Researcher: An arginine on a target strand meets both aromatic and charged antibody side chains at this site. The target is a CARDB domain-containing protein from Paenibacillus, and the binder is an antibody Fv, numbered sequentially along each chain.

The target sequence is: MSIFRLDAVEYGRIDARYIQSVDLTITNTGGEAFDVLIHGYYPHGVYYVGLVHAAAGATVTVPDITNQNLTFSLLLVTNINYTYSTQITVHAKNQGQLVAVFSNSDFYAIE

The starting heavy and light chains are: VH: QITLKESGPTLVKPTQTLTLTCTFSGFENGGKFTIDSWIRQPPGKALEWLASIHDFFGENYNPSLKSRLTVTKDTSKNQVVLTMTNMDPVDTATYYCARRDFFGFEYWGQGTLVTVSS VL: DIQMTQSPSSLSTSVGDRVTITCRASQDIYKFLAWYQQKPGKAPKLLIYDASYLESGVASRFSGSGSGTDFTFTISSLQPEDVATYFCQQYRRDPLTFGQGTKLEIK

A model of the two together, with the target as the first chain:
Amino acid sequence: MSIFRLDAVEYGRIDARYIQSVDLTITNTGGEAFDVLIHGYYPHGVYYVGLVHAAAGATVTVPDITNQNLTFSLLLVTNINYTYSTQITVHAKNQGQLVAVFSNSDFYAIE
Amino acid sequence: QITLKESGPTLVKPTQTLTLTCTFSGFENGGKFTIDSWIRQPPGKALEWLASIHDFFGENYNPSLKSRLTVTKDTSKNQVVLTMTNMDPVDTATYYCARRDFFGFEYWGQGTLVTVSS
Amino acid sequence: DIQMTQSPSSLSTSVGDRVTITCRASQDIYKFLAWYQQKPGKAPKLLIYDASYLESGVASRFSGSGSGTDFTFTISSLQPEDVATYFCQQYRRDPLTFGQGTKLEIK
């Protein structure tokens, strides 16, 4: 499996105070289908659990994962042992307004 | 209240197969990411991770021991089972089951000492 | 494999003293490091995760810091119940690996 982790903290590089919700997009650029388990964590426990299937060449969007302007970690777990075919885009929103776009370079890939 | 308990033999002979069962109780099953693991500690030595299992992603093994290890999970019984073949006196250790999320091992069993001796 | 090296291997000090234990990773592990306390005959207890976050129910005299390869664990004022072995563990990469521990005693 591979794990991608995005951390947002108050006053951090990714500043959680301005992130009310996120839209998560996963694009499979490879020839092998995979699944993605999605967790949203607050310091006090999990606030979101989702599972999506990404067929080869497909794009899957999970809209409106609500973070409530609190410190959070967004964790994506795949059932493949490599990371290069997993393209991730996160649209961070506050009060309906797009405030940031994050990509693979904003995640730590954990193998 | 979440608890983990290891059960199985405390004495095995060299070349025998060890089978240990970890029984979980008191946890909520809500699709939360959890990884259940077996970790051993030889007397006076560092902890060594053996194997892990996830409901969705399956099992993963320490490469140095992979040929000797099998881990299985029965969610209906809340049990994780470790099998370790060809036991040797150097495998004498306390064997723990433990549970982690994406972070550290928050929950541990009490451990069971397994002695490998003729 | 990522090797974890702790220092010192043992430490004897007085109640009320500040205790510092270091952990070095052989590769960059960012902040994916946990600290455990283990008392004789007991299972390890998680104290700190992500290098610096205190686990729920853990006393505030315990703290951790660091990122990359060099990490520090601190007890601000040693208490009698803190006699134990302390060790770090990385979770950046499989196989998960543990430091060999620091045995802490009171003079």

How do they fit together?

Modeller: All structures and binding outcomes here are computed predictions, not laboratory measurements. That arginine, target R5, forms a salt bridge with light D50 and lies against light F32 and heavy F103. Light K31 brings a like charge near it but pairs with target D7. Heavy F33, F57 and F102 cover a largely hydrophobic patch around target L37, H39 and V77.

Researcher: What does light R92L/D94R do in CDR-L3?

Modeller: It is predicted to boost binding greatly, and becomes the parent sequence. Light 92 gives up a hydrogen bond to the target A109 backbone, while its leucine rests on target I110 and its backbone bonds to that of E111. Light D94 only grazes target E111, whereas arginine lies against it, pairs backbone to backbone, and also hydrogen-bonds to the target M1 backbone. Covering an isoleucine and removing an acid near a glutamate may both help.

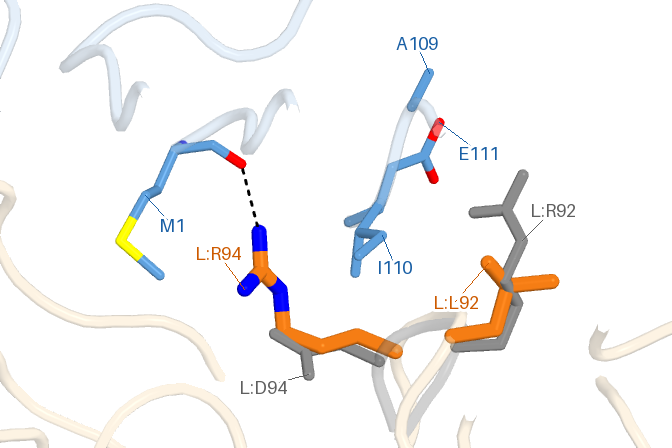
Light R92L/D94R is shown with old side chains gray, new ones orange, and target M1, A109, I110 and E111 blue. Here and below, any dashes link polar atoms that lie close in one sampled model; the text follows the consensus of the predictions, so the two can differ.

Researcher: And light R93D, between those positions?

Modeller: Predicted binding is weaker. A salt bridge to target E111 gives way to neighbouring negative charges, which probably repel. Light R94 also loses its backbone hydrogen bond to that glutamate.

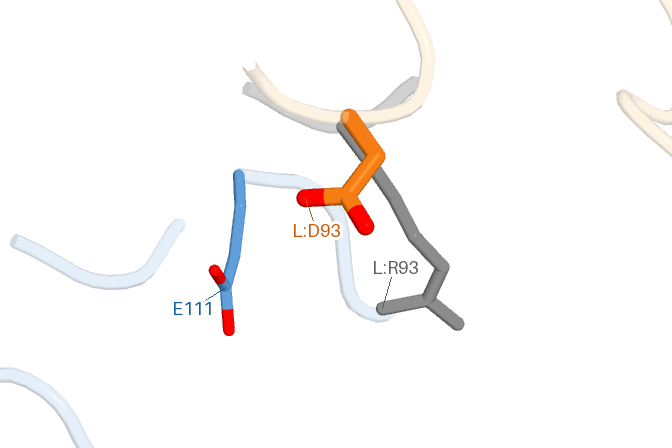
Light R93D appears with target E111.

Researcher: How does light F32W/Y49V fare?

Modeller: The modelled interface deteriorates sharply. Tryptophan still touches target R5, Y108 and I110, but the framework valine drops the tyrosine's hydrogen bond to the target P43 backbone, which light Y53 picks up. Heavy F33 stops resting on target H39, and light R94 loses its backbone bond to target E111. Either swap could be disturbing the wider fit.

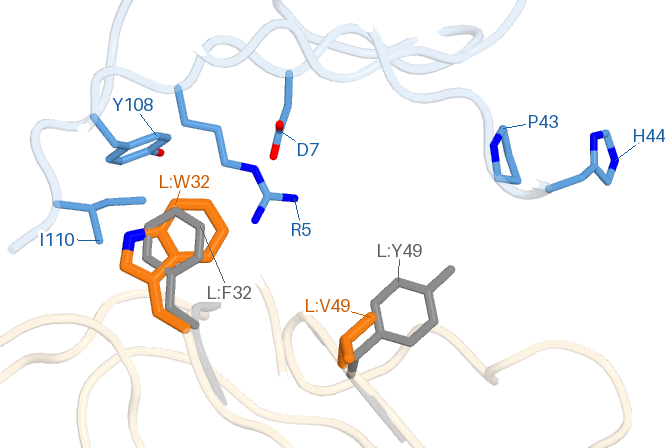
Light F32W/Y49V is drawn with target R5, P43, Y108 and I110.

Researcher: What about heavy F102W with light Y91D?

Modeller: That design is a far poorer predicted binder. In the parent sequence, heavy F102 nestles among target I3, H39, Y41, L75 and V77, while light Y91 skims target R5 and I110. The variant cannot be placed reliably, so crowding by tryptophan or a badly accommodated charge are only guesses.

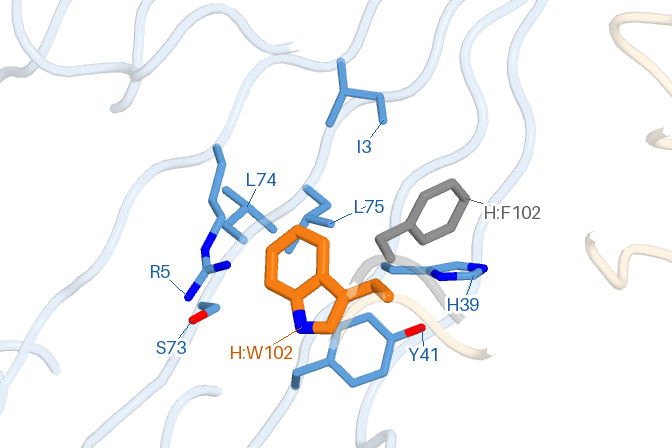
Heavy F102W is overlaid on the parent's pose, with target I3, H39, Y41 and L75.

Researcher: Suppose CDR-L1 takes light K31W/F32D.

Modeller: Predicted binding is much weaker, again without a trustworthy bound arrangement. The swaps remove both the lysine paired with target D7 and the ring against target R5, Y108 and I110. Aspartate might seem to suit an arginine, but probably cannot replace that broad nonpolar contact.

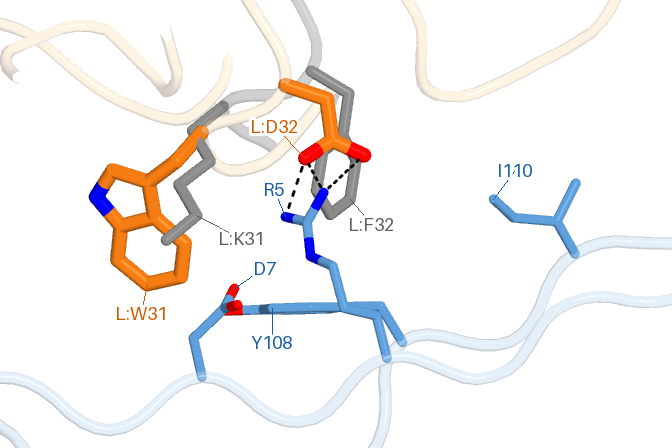
Light K31W/F32D is shown beside target R5, D7, Y108 and I110.

Researcher: And light K31F/Y53F?

Modeller: Predicted binding is essentially unchanged, so the parent sequence stays. Light F31 leans on target R5 and Y108, perhaps making up for the lost D7 salt bridge with packing and less repulsion. Light 53 loses a faint touch on target V9, and heavy G31 gains a backbone hydrogen bond to target H39.

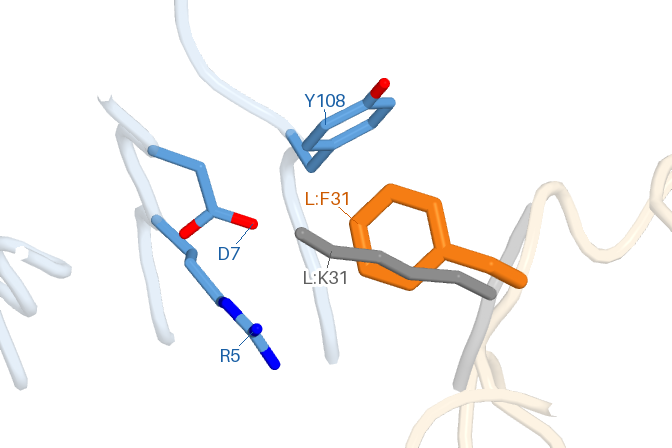
Light K31F appears with target R5, D7 and Y108.

Researcher: Light D50E/R94K preserves both charges. What happens?

Modeller: The pair is predicted to diminish binding. Glutamate keeps the salt bridge to target R5, and lysine stays against target E111, but the bond to the target M1 backbone disappears. Heavy F103 also comes away from target R5 and Y41. Side-chain length and shape seem to matter alongside charge, though neither swap is isolated.

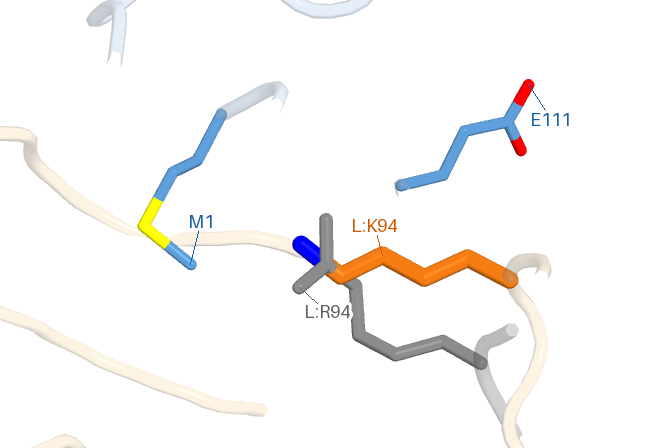
Light R94K is drawn with target M1 and E111.

Researcher: What comes of heavy F57A with light R94L?

Modeller: A much poorer predicted binder, whose position on the target is uncertain. Alanine removes a ring that spans target M1, L37, V77, T78 and N79, and leucine replaces the arginine reaching target M1 and E111. This design cannot separate their costs.

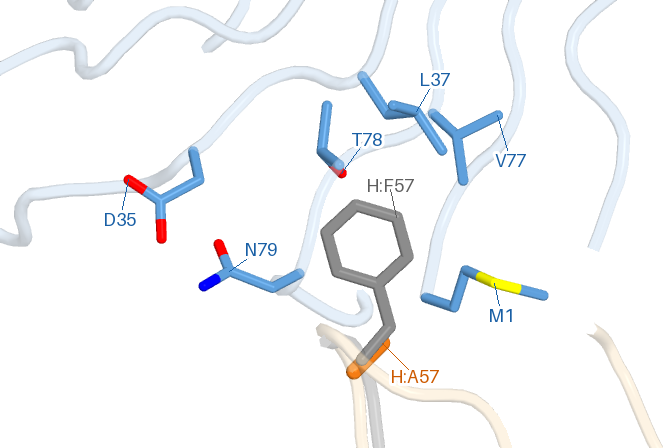
Heavy F57A is superimposed on the parent's pose, with target M1, L37, V77, T78 and N79.

Researcher: Then light R94L alone?

Modeller: It too is predicted to diminish binding severely. The hydrogen bonds to target M1 and E111 vanish, leucine merely brushes E111, and the binder shifts. This spot appears to want a long, positive hydrogen-bond donor. Since this swap suffices for a large loss, the cost of heavy F57A remains unknown.

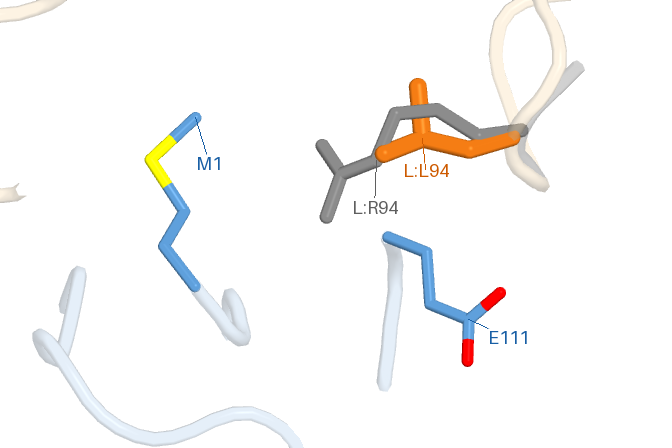
Light R94L is shown with target M1 and E111.

Researcher: How does light L92K compare with the parent sequence?

Modeller: The modelled interface deteriorates. Lysine keeps the backbone pairing with target E111 and, like the starting arginine, bonds to the target A109 backbone, but it no longer covers I110. That suggests hydrophobic packing is worth more here than the polar contact.

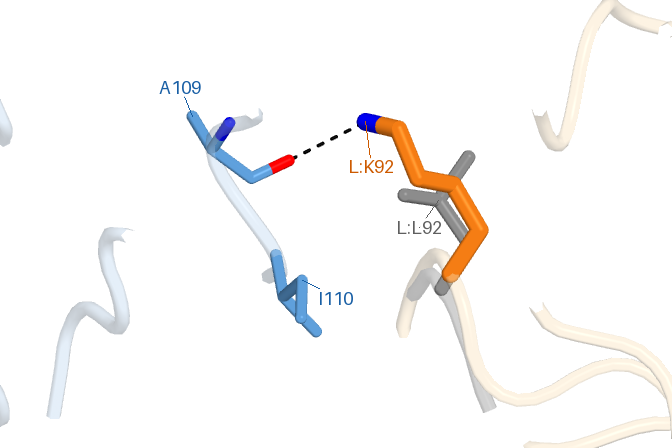
Light L92K appears beside target A109 and I110.

Researcher: What about heavy D101P with light Y91F?

Modeller: Predicted binding is far weaker, and the contacts do not explain it. Heavy 101 goes from no stable contact to grazing target Y41, while either ring at light 91 only skims target R5 and I110. Proline might distort CDR-H3, or the lost hydroxyl might support the antibody's own structure.

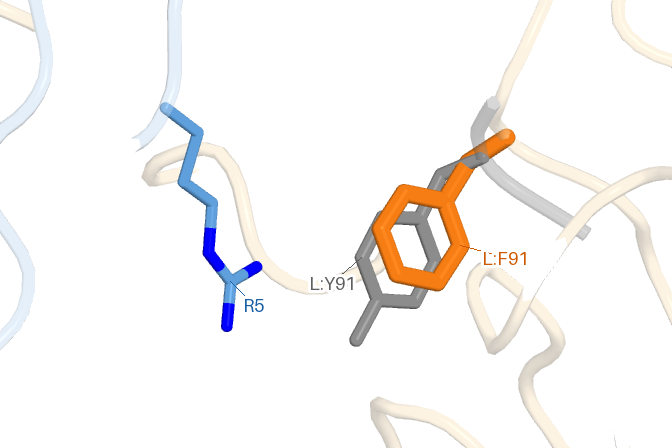
Light Y91F is drawn with target R5.

Researcher: And light Y30I/K31R?

Modeller: This design is a poorer predicted binder. Isoleucine still meets target Y108, and heavy F56 gains contact with target N79, but light R31 finds no lasting partner. The target D7 salt bridge thus goes without the packing that phenylalanine offers in exchange. That, or the smaller side chain at light 30, could account for the loss.

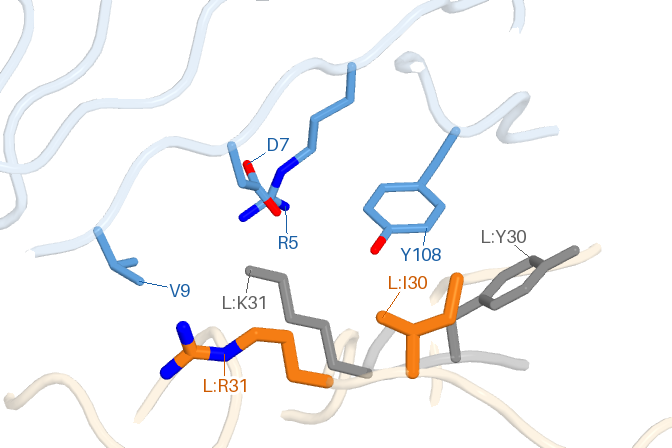
Light Y30I/K31R is shown with target R5, D7, V9 and Y108.

Researcher: What does heavy H54R do in CDR-H2?

Modeller: It leaves predicted binding about level and is not kept. Neither side chain engages the target consistently, which may explain the tolerance. Light R94 loses its backbone bond to target E111 at no evident cost.

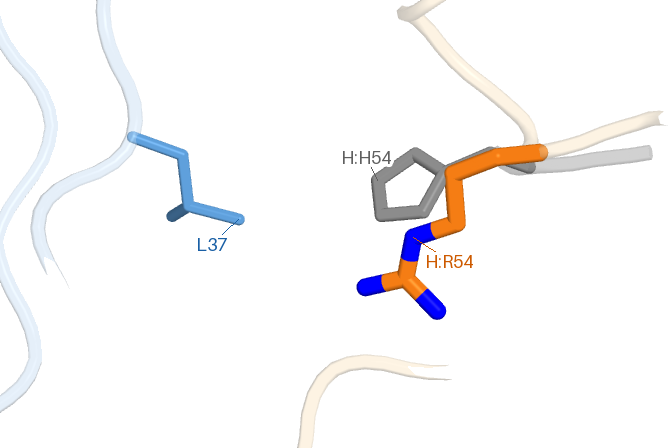
Heavy H54R appears with target L37.

Researcher: And heavy N60Y, in the same loop?

Modeller: The modelled interface improves, making this the parent sequence. Asparagine hardly reaches target M1 and N81, whereas tyrosine lies against M1 and hydrogen-bonds to its backbone. Heavy G31 and F33 also gain backbone hydrogen bonds to target H39. The larger side chain plausibly closes a gap and settles the heavy chain.

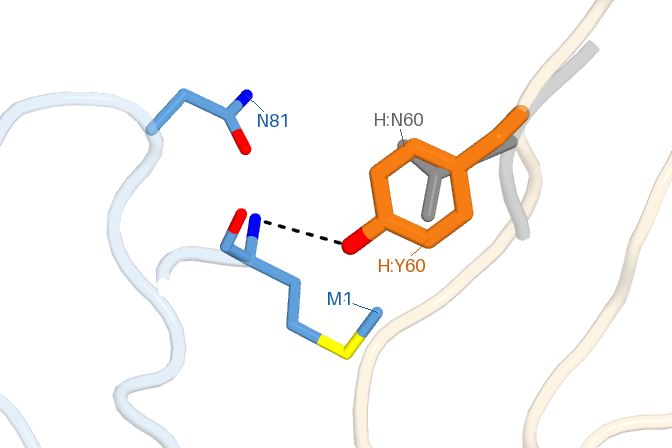
Heavy N60Y is drawn with target M1 and N81.

Researcher: How does heavy F33L/F103I fare from there?

Modeller: Predicted binding is very much weaker. Heavy F33 touches target M1, H39 and V77, but leucine meets only L37 and loses the backbone bond to H39. Isoleucine at heavy 103 lets go of target R5 and Y41, and heavy F102 parts from target H39. Flat rings seem to fit here better than branched side chains, though either swap could dominate.

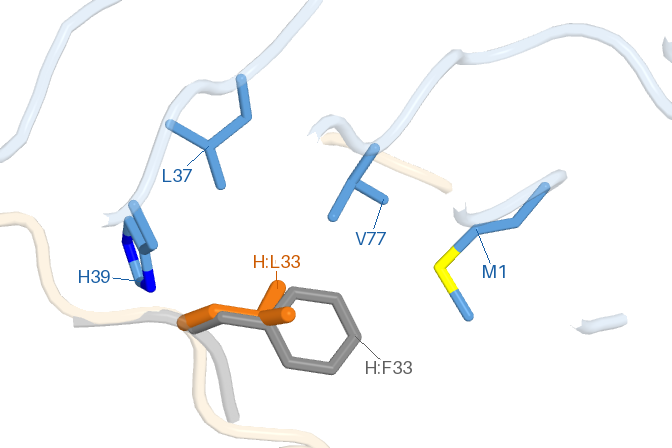
Heavy F33L is shown with target M1, L37, H39 and V77.

Researcher: Which design comes out best overall?

Modeller: The one carrying light R92L/D94R and heavy N60Y, a far better predicted binder than the start: VH: QITLKESGPTLVKPTQTLTLTCTFSGFENGGKFTIDSWIRQPPGKALEWLASIHDFFGEYYNPSLKSRLTVTKDTSKNQVVLTMTNMDPVDTATYYCARRDFFGFEYWGQGTLVTVSS VL: DIQMTQSPSSLSTSVGDRVTITCRASQDIYKFLAWYQQKPGKAPKLLIYDASYLESGVASRFSGSGSGTDFTFTISSLQPEDVATYFCQQYLRRPLTFGQGTKLEIK

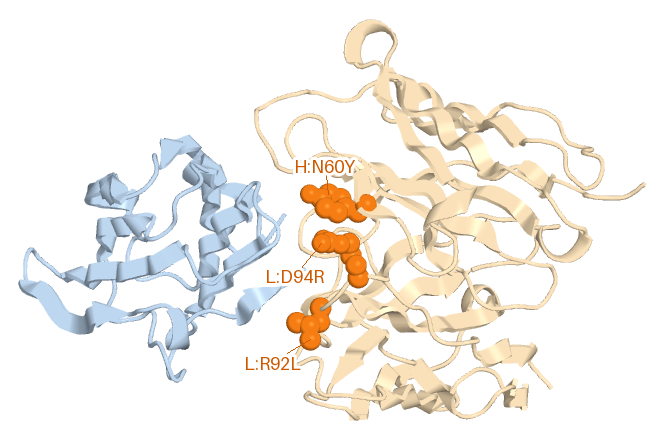
The whole final complex shows the target in pale blue and the binder in pale orange, with side chains that differ from the start as orange spheres.

Researcher: So what does this target want from a binder?

Modeller: The predictions favor aromatic cover for the target's strands, from phenylalanines at heavy 33, 57, 102 and 103 and light 32, although the evidence for these comes from paired swaps. Light D50 supplies the countercharge to target R5.

Single swaps speak more clearly at the target's chain ends. They favor tyrosine at heavy 60 against target M1, leucine at light 92 on target I110, and arginines at light 93 and 94 beside target E111. In the final complex, light R93 makes the salt bridge, while light R94 simply rests against that glutamate.

The predictions argue against an acid at light 93, leucine at light 94 and lysine at light 92. They also suggest caution in resizing the phenylalanines or changing heavy D101 and light Y91 together, whereas heavy 54 and light 53 appear more forgiving.